# Mutating an antibody Fv against a DUF3509 protein

The target was a DUF3509 domain-containing protein from Pseudomonadaceae, possibly a single domain of it.

Target sequence: MTLTPDDIARLFELYLPDHACGVTRQEDGAFTLQFTHRSRHDVLTVPGLAASQLASAGLIKRLSLGLAEEFAAAARSHLAFRLA

Starting Fv, heavy chain (HC) and light chain (LC): VH: QVQLVQSGAEVKKPGASVKVSCKASGYTFTDYIMHWVRQAPGQGLEWIGYINNKLNIIYYNQKFKNRVTMTRDTSTSTAYMELSRLRSEDTAVYYCARSDLGILRADDGLDIWGQGTTLTVSS VL: DIQMTQSPSSLSASVGDRVTITCKASQSLSYSGYNFLNWYQQKPGKAPKLLIYAASTLQSGVPSRFSGSGSGTDFTLTISPVQAEDFATYYCQQSYDDPSTFGAGTKLELK

The two are predicted to dock like this:
């Protein structure tokens, strides 16, 4: 079963509800993911993902877990910078 | 009370089809993924696939891809699995089981299981 | 597909014993510090019951005599002390990749 870019975006938004997700195909066939925080509006871009890395809902759930950790780390850095 | 109640035992001939139902109660059906797992007599567990009840996104184990169809009805909180072109080796107990949709520290264990549906395929 | 190898296939124990069941994956089940490995108990004629998820997290309502450990490819379920109600078959399951796969099971029998 092949997920569409819309399926991929909907799955990421399901697992990461505080972010809007845009999915764009690159000219080489890889995907770029763009996550925009819904209240803070900061943006994280993940370029160069192969179609095989996004091939199933299970893979997207696993990636979402890792991204949630990265988003939390980035938020801590922004907060620490502002308070310093 | 959270539970999954499956349809009753089935006896089928080779070449026929079977459709097993799994009715959920006690929780929000669309917050979970429904999995199907089977167990042949005296054997271990074999994963068939899952359906995301909210988004209707489905993954079939490639072993069953051309013979299995998973559907769900959100209005009745019921998931279905249909297996076609039955063979004697499809004789097994078929289970539905849920996992959480949410992102919970790799929390994808199958925490609630149906009682199982026995399928016998014999000529 | 990820192969899951459980050992032993069966073992005998007495009430009060400490038992250890192992599960080995054909590739790492770890990602971002999380382990995608679950343990189940199944009694004859019954559906499996989730004991442990994420390799080491005890499911709600499961007695603390059950514990899980391991990371990467090697995982262990420990029962200490074994109680009469623990004689059953135990399965590991990887949820790292689709398709998900189970170990072949370990039958724990009364000595």
């Amino acid at each position: 079963m092949t997920l569409t870019p819309d399926d991929i975006a909907r799955l990421f938004e399901l697992y990461l509800p505080d972010h809007a997700c845009g999915v764009t195909r690159q000219e080489d066939g890889a995907f770029t993911l763009q996550f925009t925080h819904r209240s803070r509006h900061d943006v994280l871009t993940v370029p160069g993902l192969a179609a095989s890395q996004l091939a199933s809902a299970g893979l997207i759930k696993r990636l979402s877990l890792g991204l949630a950790e990265e988003f939390a780390a980035a938020a801590r850095s922004h907060l620490a910078f502002r308070l310093a | 009370q959270v539970q999954l109640v499956q349809s009753g035992a089935e006896v089928k001939k080779p070449g026929a089809s079977v459709k097993v139902s799994c009715k959920a109660s006690g929780y929000t059906f669309t917050d979970y993924i429904m999995h199907w797992v089977r167990q042949a007599p005296g054997q271990g567990l074999e994963w068939i696939g899952y359906i995301n009840n909210k988004l209707n996104i489905i993954y079939y184990n490639q072993k069953f891809k051309n013979r299995v169809t998973m559907t769900r009805d959100t209005s009745t909180s019921t998931a279905y699995m249909e297996l076609s072109r039955l063979r004697s080796e499809d004789t097994a107990v078929y289970y539905c089981a849920r996992s959480d949709l949410g992102i919970l520290r790799a929390d994808d264990g199958l925490d609630i299981w149906g009682q199982g549906t026995t399928l016998t395929v014999s000529s | 597909d990820i192969q899951m190898t459980q050992s032993p296939s069966s073992l005998s124990a007495s009430v009060g014993d400490r038992v250890t069941i192992t599960c080995k994956a054909s590739q790492s089940l770890s990602y971002s510090g999380y382990n995608f490995l679950n343990w189940y108990q199944q009694k004859p004629g019954k559906a499996p019951k989730l004991l442990i998820y994420a390799a080491s997290t005890l499911q709600s309502g499961v007695p603390s005599r059950f514990s899980g450990s391991g990371s990467g490819t090697d995982f262990t379920l420990t029962i200490s002390p074994v109680q009469a109600e623990d004689f059953a078959t135990y399965y590991c399951q990887q949820s790292y990749d689709d398709p998900s796969t189970f170990g072949a099971g370990t039958k724990l029998e009364l000595k």

Numbering ran sequentially along each chain, without an antibody numbering scheme. The site was mostly helical. HC loops covered a hydrophobic patch around target L11 and L14, and both chains met the stretch from target S56 onward, which mixed exposed backbone, leucines and charged side chains.

All structures and binding changes were predicted computationally, and none was confirmed by measurement. Each mutant was built on and compared with the template, the best design so far.

## 1. HC K54->M + HC G102->Q + LC Y34->Q

This mutant's predicted interaction was far weaker than the template's. HC K54 had rested on target L14, HC G102 had grazed target K61, and LC Y34 had covered target L65 while hydrogen-bonding to target E69. Glutamine may have lacked the tyrosine's reach and flat surface, but no reliable pose emerged to show this.

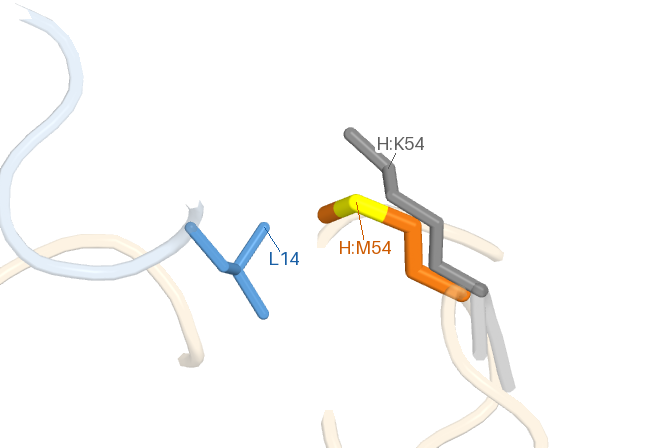
HC K54->M is overlaid on the template's pose near target L14, with the old side chain gray, the new one orange and the target blue. These views use one predicted model apiece and draw its polar contacts as dashes; the text follows the consensus of the predictions, so the two can differ.

## 2. HC R105->M + LC S32->L + LC D98->L

Carrying these mutations, the binder was predicted to bind much worse than the template. HC R105 had made no lasting contact, and LC S32 had only brushed target G66. LC D98, however, had hydrogen-bonded to target S56 and the backbone of target G58, bonds a leucine side chain could not make. That was a plausible cause, although the new geometry was uncertain.

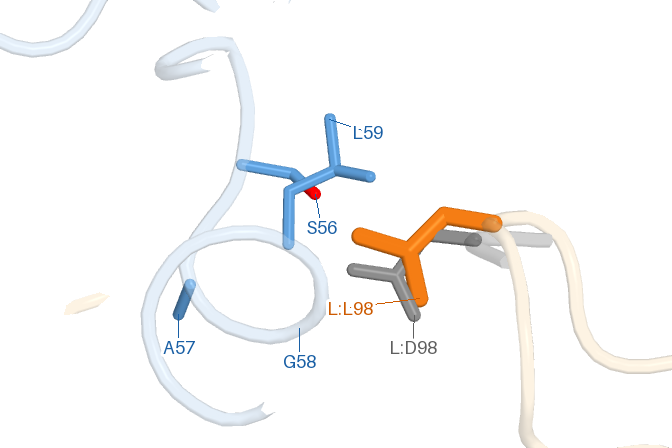
LC D98->L is overlaid on the template's pose beside target S56 through L59.

## 3. HC I57->F + HC I103->T

The computed binding outlook was strongly negative. HC I57 had lain against target D7 and L11, and HC I103 against target S64 and L65. Phenylalanine might have crowded the first spot, and threonine offered less hydrophobic surface to the second. Without a dependable pose, both ideas remained inferences.

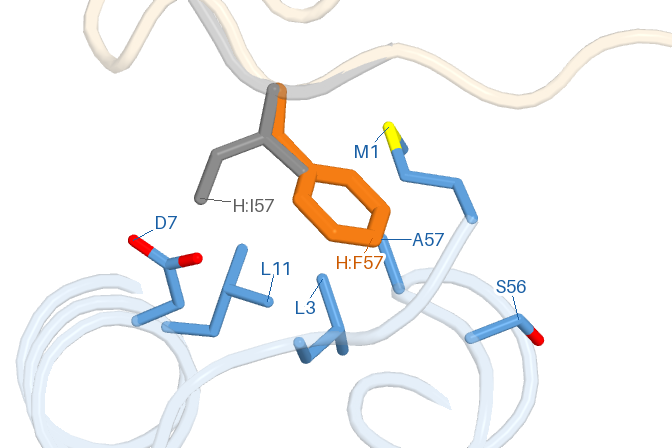
HC I57->F is overlaid on the template's pose near target L3, D7, L11 and A57.

## 4. HC I33->L + HC I58->L

Checked in silico, this pair looked like a downgrade. HC I33 had only skimmed target Y15, as had HC I58 with target M1. Leucine preserved size and hydrophobicity while moving the branch point. The mutant could not be placed confidently, and the faint old contacts did not explain the loss.

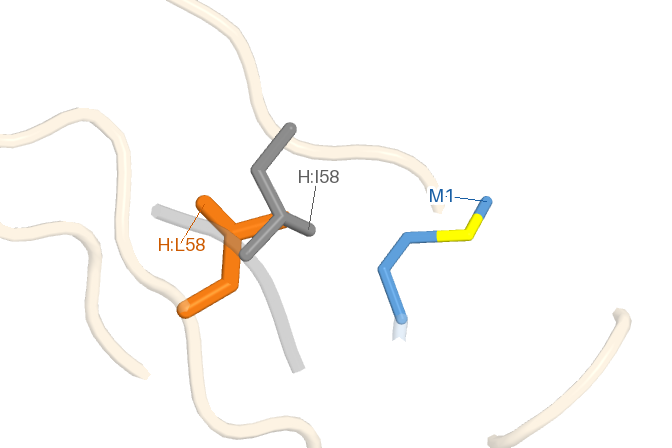
HC I58->L is shown with target M1.

## 5. HC K54->T + LC S32->D

The modelled interaction lost considerable strength against the template, and no trustworthy pose resulted. Threonine shortened the HC side chain that had reached target L14. Aspartate put a negative charge near target G66, about a helical turn from the acidic target E69 and E70, which may have repelled it.

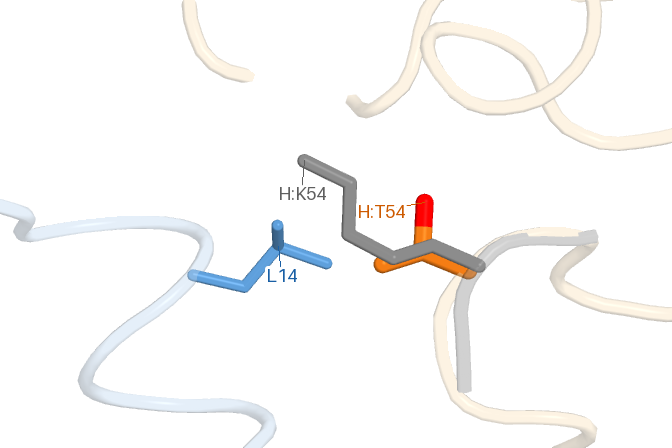
HC K54->T is overlaid on the template's pose beside target L14.

## 6. HC I33->V + LC Y96->R + LC D98->L

With these mutations, the binder was expected to bind far worse than the template. LC Y96 had held target R62 through packing and hydrogen bonds, so arginine probably brought like charges together. Leucine again removed the LC D98 carboxylate that had bonded to target S56 and G58, while valine trimmed the marginal HC I33. The new arrangement was unresolved.

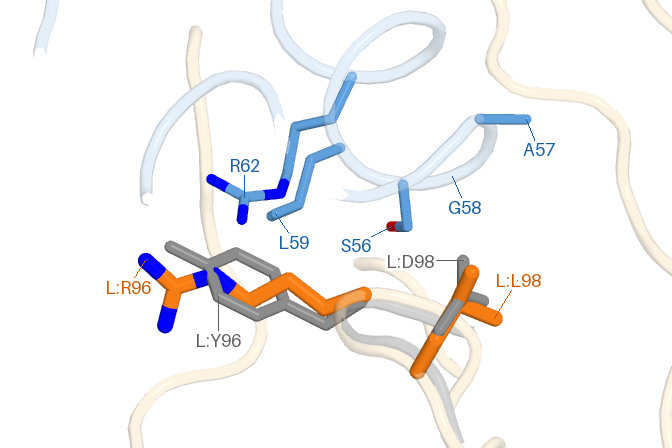
LC D98->L and LC Y96->R are overlaid on the template's pose near target S56, G58 and R62.

## 7. HC I33->V + HC I103->D + LC S32->D

The predicted outlook for binding was sharply negative. Aspartate replaced the HC isoleucine that had leaned on target S64 and L65, where burying a charge would probably have been costly. The other mutations had each appeared in earlier losses, however, and no reliable pose helped to apportion blame.

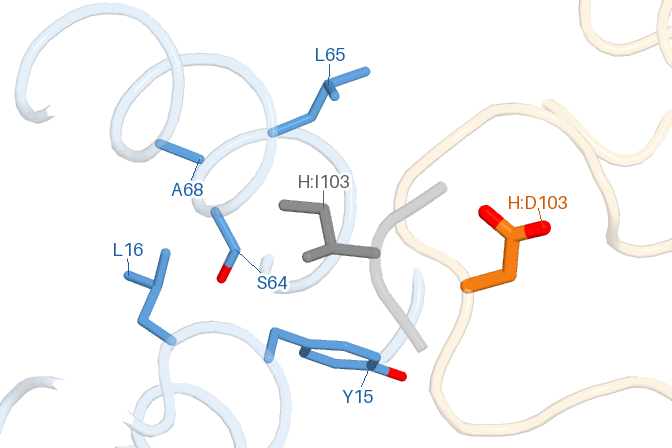
HC I103->D is shown with target Y15, S64 and L65.

## 8. HC L101->V + HC I103->F + LC D98->H

In silico, this set looked like a step down from the template. Valine shortened the HC side chain touching target L14, and phenylalanine added bulk beside target S64 and L65. Histidine may have been a poor substitute for aspartate in bonding to target S56 and G58, although the mutant's own contacts could not be established.

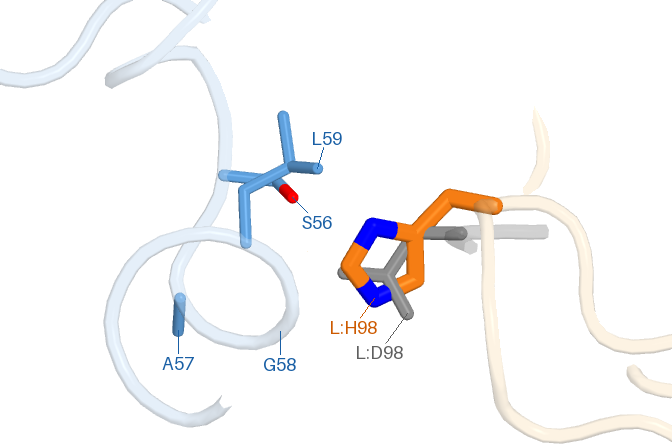
LC D98->H is overlaid on the template's pose beside target S56 through L59.

## 9. HC I57->M + LC Y34->N

This mutant's computed interaction fell far below the template's in strength. Flexible methionine replaced the branched side chain against target D7 and L11. Asparagine was probably too short to cover target L65 and reach target E69 as tyrosine had. No convincing pose was available to test either idea.

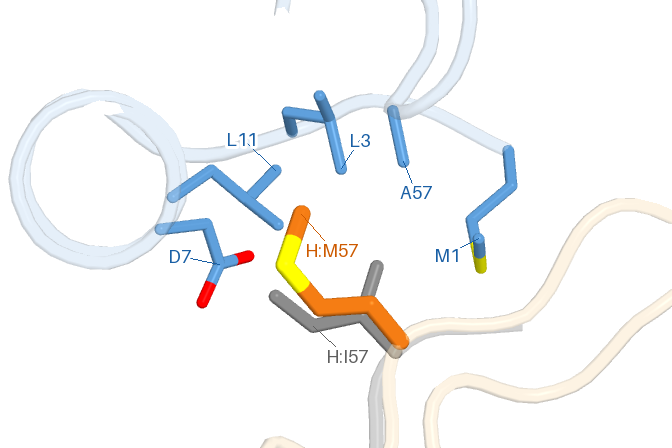
HC I57->M is overlaid on the template's pose near target L3, D7 and L11.

## 10. HC D31->N + HC D107->N + LC D97->E

Carrying these mutations, the binder was predicted to bind better, and it became the template. HC N31 still had no steady contact, and HC N107 still only grazed target K61. LC E97 gave up the aspartate's salt bridge to target R62 and merely brushed target L59.

Elsewhere, HC D108 gained a salt bridge to target K61, and the HC L55 backbone gained a hydrogen bond to target R10. Removing a neighboring negative charge may have helped HC D108 settle, but no mutation could be credited individually.

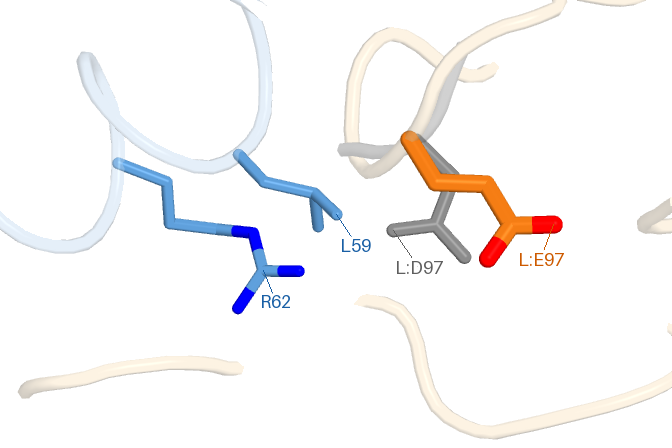
LC D97->E is shown with target L59 and R62.

## 11. HC D100->L + LC Y96->Q

The modelled binding outlook was strongly unfavorable. The HC D100 backbone had hydrogen-bonded to target K61, and LC Y96 had met target R62 through packing and a backbone hydrogen bond. Backbone bonds could in principle have survived, so losing the ring or reshaping a loop seemed a likelier cause. The pose was too uncertain to tell.

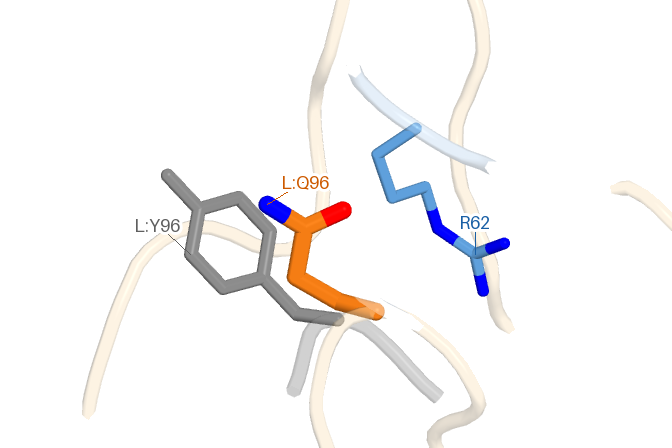
LC Y96->Q is shown with target R62.

## 12. HC I33->E + HC L104->S

Checked computationally, this pair looked like an upgrade, and both mutations entered the template. HC I33 had lightly touched target Y15 and K61, whereas glutamate made no persistent contact. HC position 104 had none before or after. The recently gained bonds from HC L55 to target R10 and from HC D108 to target K61 disappeared, so the contacts did not explain the improvement.

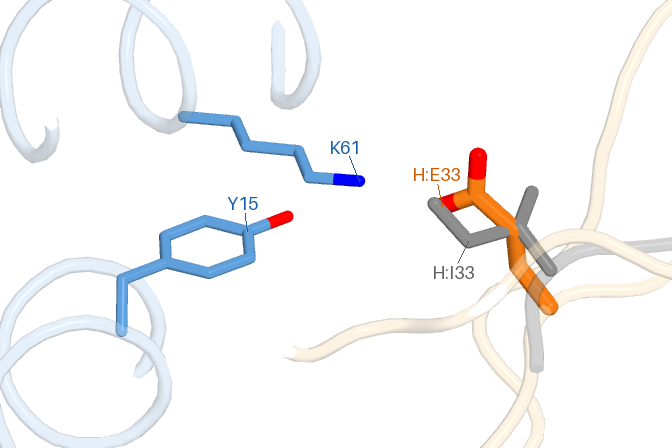
HC I33->E is shown with target Y15 and K61.

## 13. HC I57->V + LC Y96->T

The predicted interaction lost strength against the template. Valine kept target L11 but no longer reached target D7. Threonine scarcely met target R62, giving up the tyrosine's packing and hydrogen bonds, and LC Y34 lost its bond to target E69. New salt bridges from HC D108 to target K61 and R62, and packing of LC S32 against target L65, apparently did not compensate.

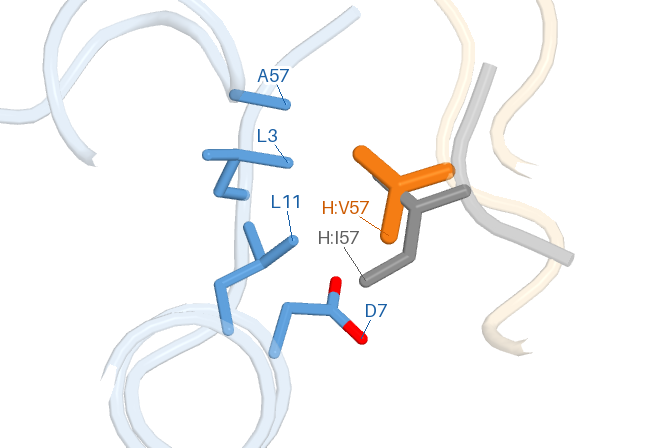
HC I57->V is shown with target L3, D7, L11 and A57.

## 14. HC L55->D + LC F36->D

Bearing these aspartates, the binder was expected to bind much worse than the template. HC L55 had nestled among target R10, L11 and L14, and LC F36 had lain against target R62 and L65. Short, charged side chains probably suited these leucine-rich surfaces poorly, though no clear pose emerged.

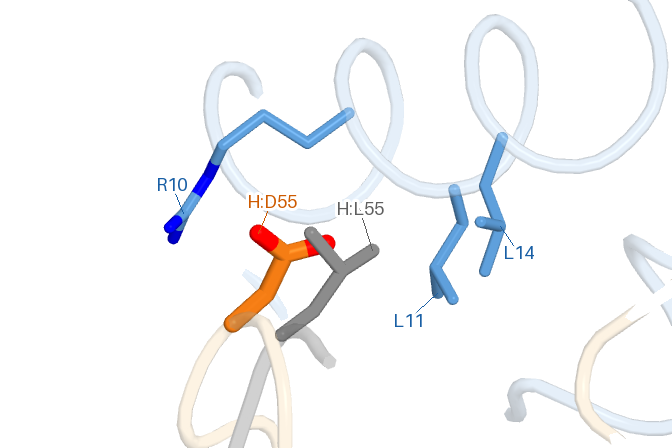
HC L55->D is shown with target R10, L11 and L14.

## 15. HC I57->L + HC I103->L

The computed outlook for binding was heavily negative. HC L57 retained target D7 and L11, while HC L103 kept target Y15 and S64 but exchanged target K61 for L65. HC E33 gained a salt bridge to target K61, yet hydrogen bonds from LC Y34 to target E69 and from the LC Y96 backbone to target R62 vanished. Altered branching in the HC may thus have disturbed how the LC sat.

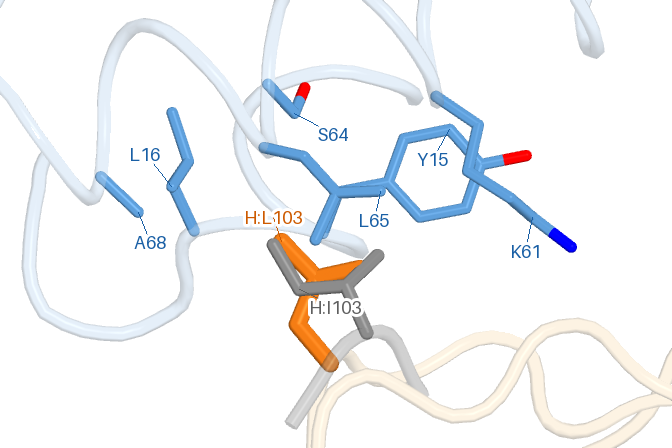
HC I103->L is shown with target Y15, K61, S64 and L65.

## 16. HC N52->I + LC S32->R

Tested in silico, this mutant looked like an upgrade, and it became the template. HC N52 had only skimmed target L11 and L14, whereas isoleucine settled against target A57. LC S32 had grazed target G66 and E69, whereas arginine lay along target G66 and E70 and formed salt bridges with target E69 and E70.

LC Y31 also gained contact with target G66, while HC K54 left target L14. Both the new hydrophobic packing and the charge pairing plausibly helped, but their contributions were not separated.

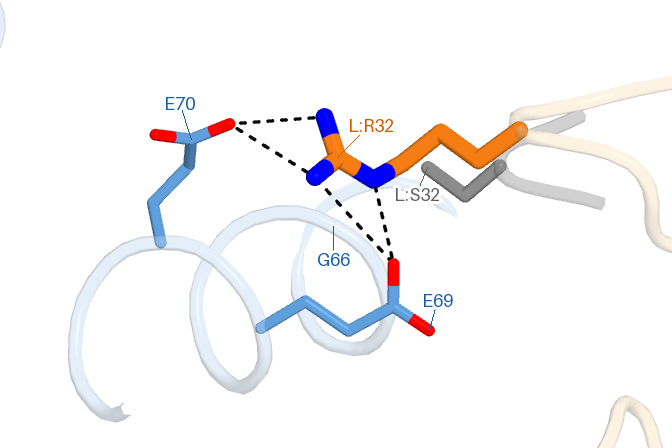
LC S32->R is shown with target G66, E69 and E70.

## 17. HC L55->N + LC R32->H

The modelled interaction was weaker than the template's. Histidine still touched target G66 and E70 but lost the salt bridges, as suited a shorter, mostly neutral side chain. Asparagine only brushed target L11 and L14, where leucine had fitted closely. HC I52 also lost target A57, and HC I57 lost target D7, suggesting that CDR-H2 had loosened.

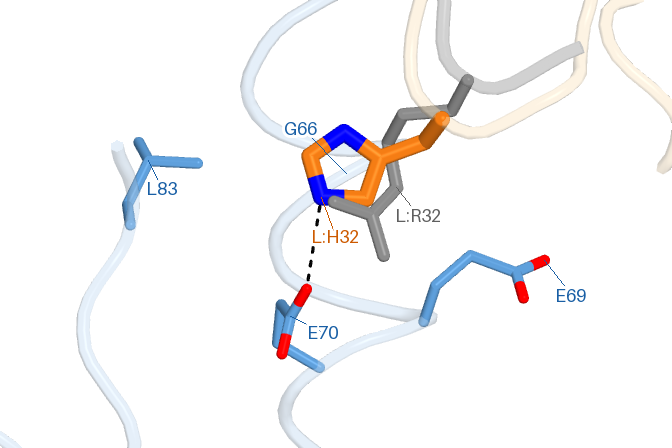
LC R32->H is shown with target G66, E69 and E70.

## 18. HC Y59->L + HC D100->N

With this pair, the binder was predicted to bind far worse than the template. Leucine hardly reached target S56, against which tyrosine had rested, while HC N100 preserved the backbone hydrogen bond to target K61. HC Y50 lost its bond to the target A57 backbone, HC I52 its packing on that residue, and LC D98 its packing on target S56. Although HC E33 gained a hydrogen bond to target Y15, the looser fit around target S56 and A57 probably outweighed it.

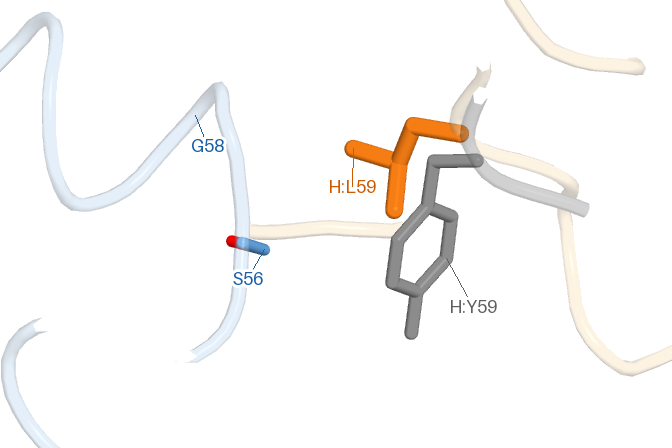
HC Y59->L is shown with target S56 and G58.

## The final design and what the target favored

The best design was mutant 16, which carried HC D31->N + HC I33->E + HC N52->I + HC L104->S + HC D107->N + LC S32->R + LC D97->E. It was predicted to bind far better than the starting Fv, with a confidently modelled interface.

Final sequence: VH: QVQLVQSGAEVKKPGASVKVSCKASGYTFTNYEMHWVRQAPGQGLEWIGYIINKLNIIYYNQKFKNRVTMTRDTSTSTAYMELSRLRSEDTAVYYCARSDLGISRANDGLDIWGQGTTLTVSS VL: DIQMTQSPSSLSASVGDRVTITCKASQSLSYRGYNFLNWYQQKPGKAPKLLIYAASTLQSGVPSRFSGSGSGTDFTLTISPVQAEDFATYYCQQSYEDPSTFGAGTKLELK

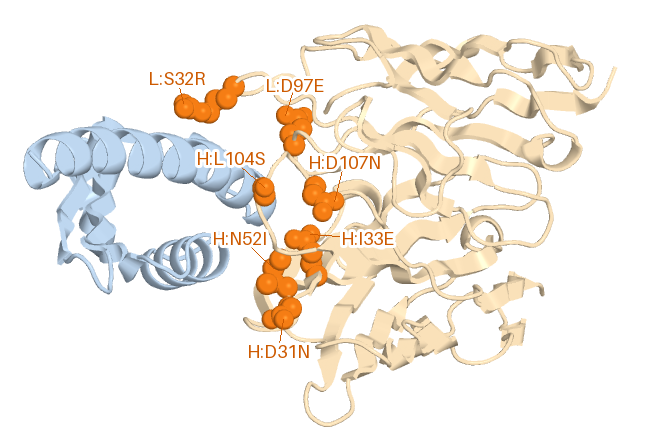
The final complex is shown with the target pale blue, the binder pale orange and the side chains changed from the start as orange spheres.

Because mutations always came in groups, preferences at single positions remained inferences. On the HC, the predictions favored aliphatic side chains: HC L55, I57 and L101 over the helix bearing target L11 and L14, HC I52 against target A57, and HC I103 among target Y15, K61, S64 and L65. Around target S56 through G58, they favored the tyrosines HC Y50 and Y59 and the hydrogen-bonding carboxylate of LC D98. The HC D100 backbone held target K61.

On the LC, they favored the aromatic LC Y31, F36 and Y96 around target R62, LC Y34 spanning target L65 and E69, and a long, positive side chain at LC position 32 facing target E69 and E70.

The predictions disfavored mutants that put polar or acidic residues at HC positions 55 or 103, removed contacting aromatic rings, replaced LC D98, or placed an acid at LC position 32. Even conservative replacements of HC I57 and I103 accompanied predicted losses, suggesting that shape mattered there as well as hydrophobicity.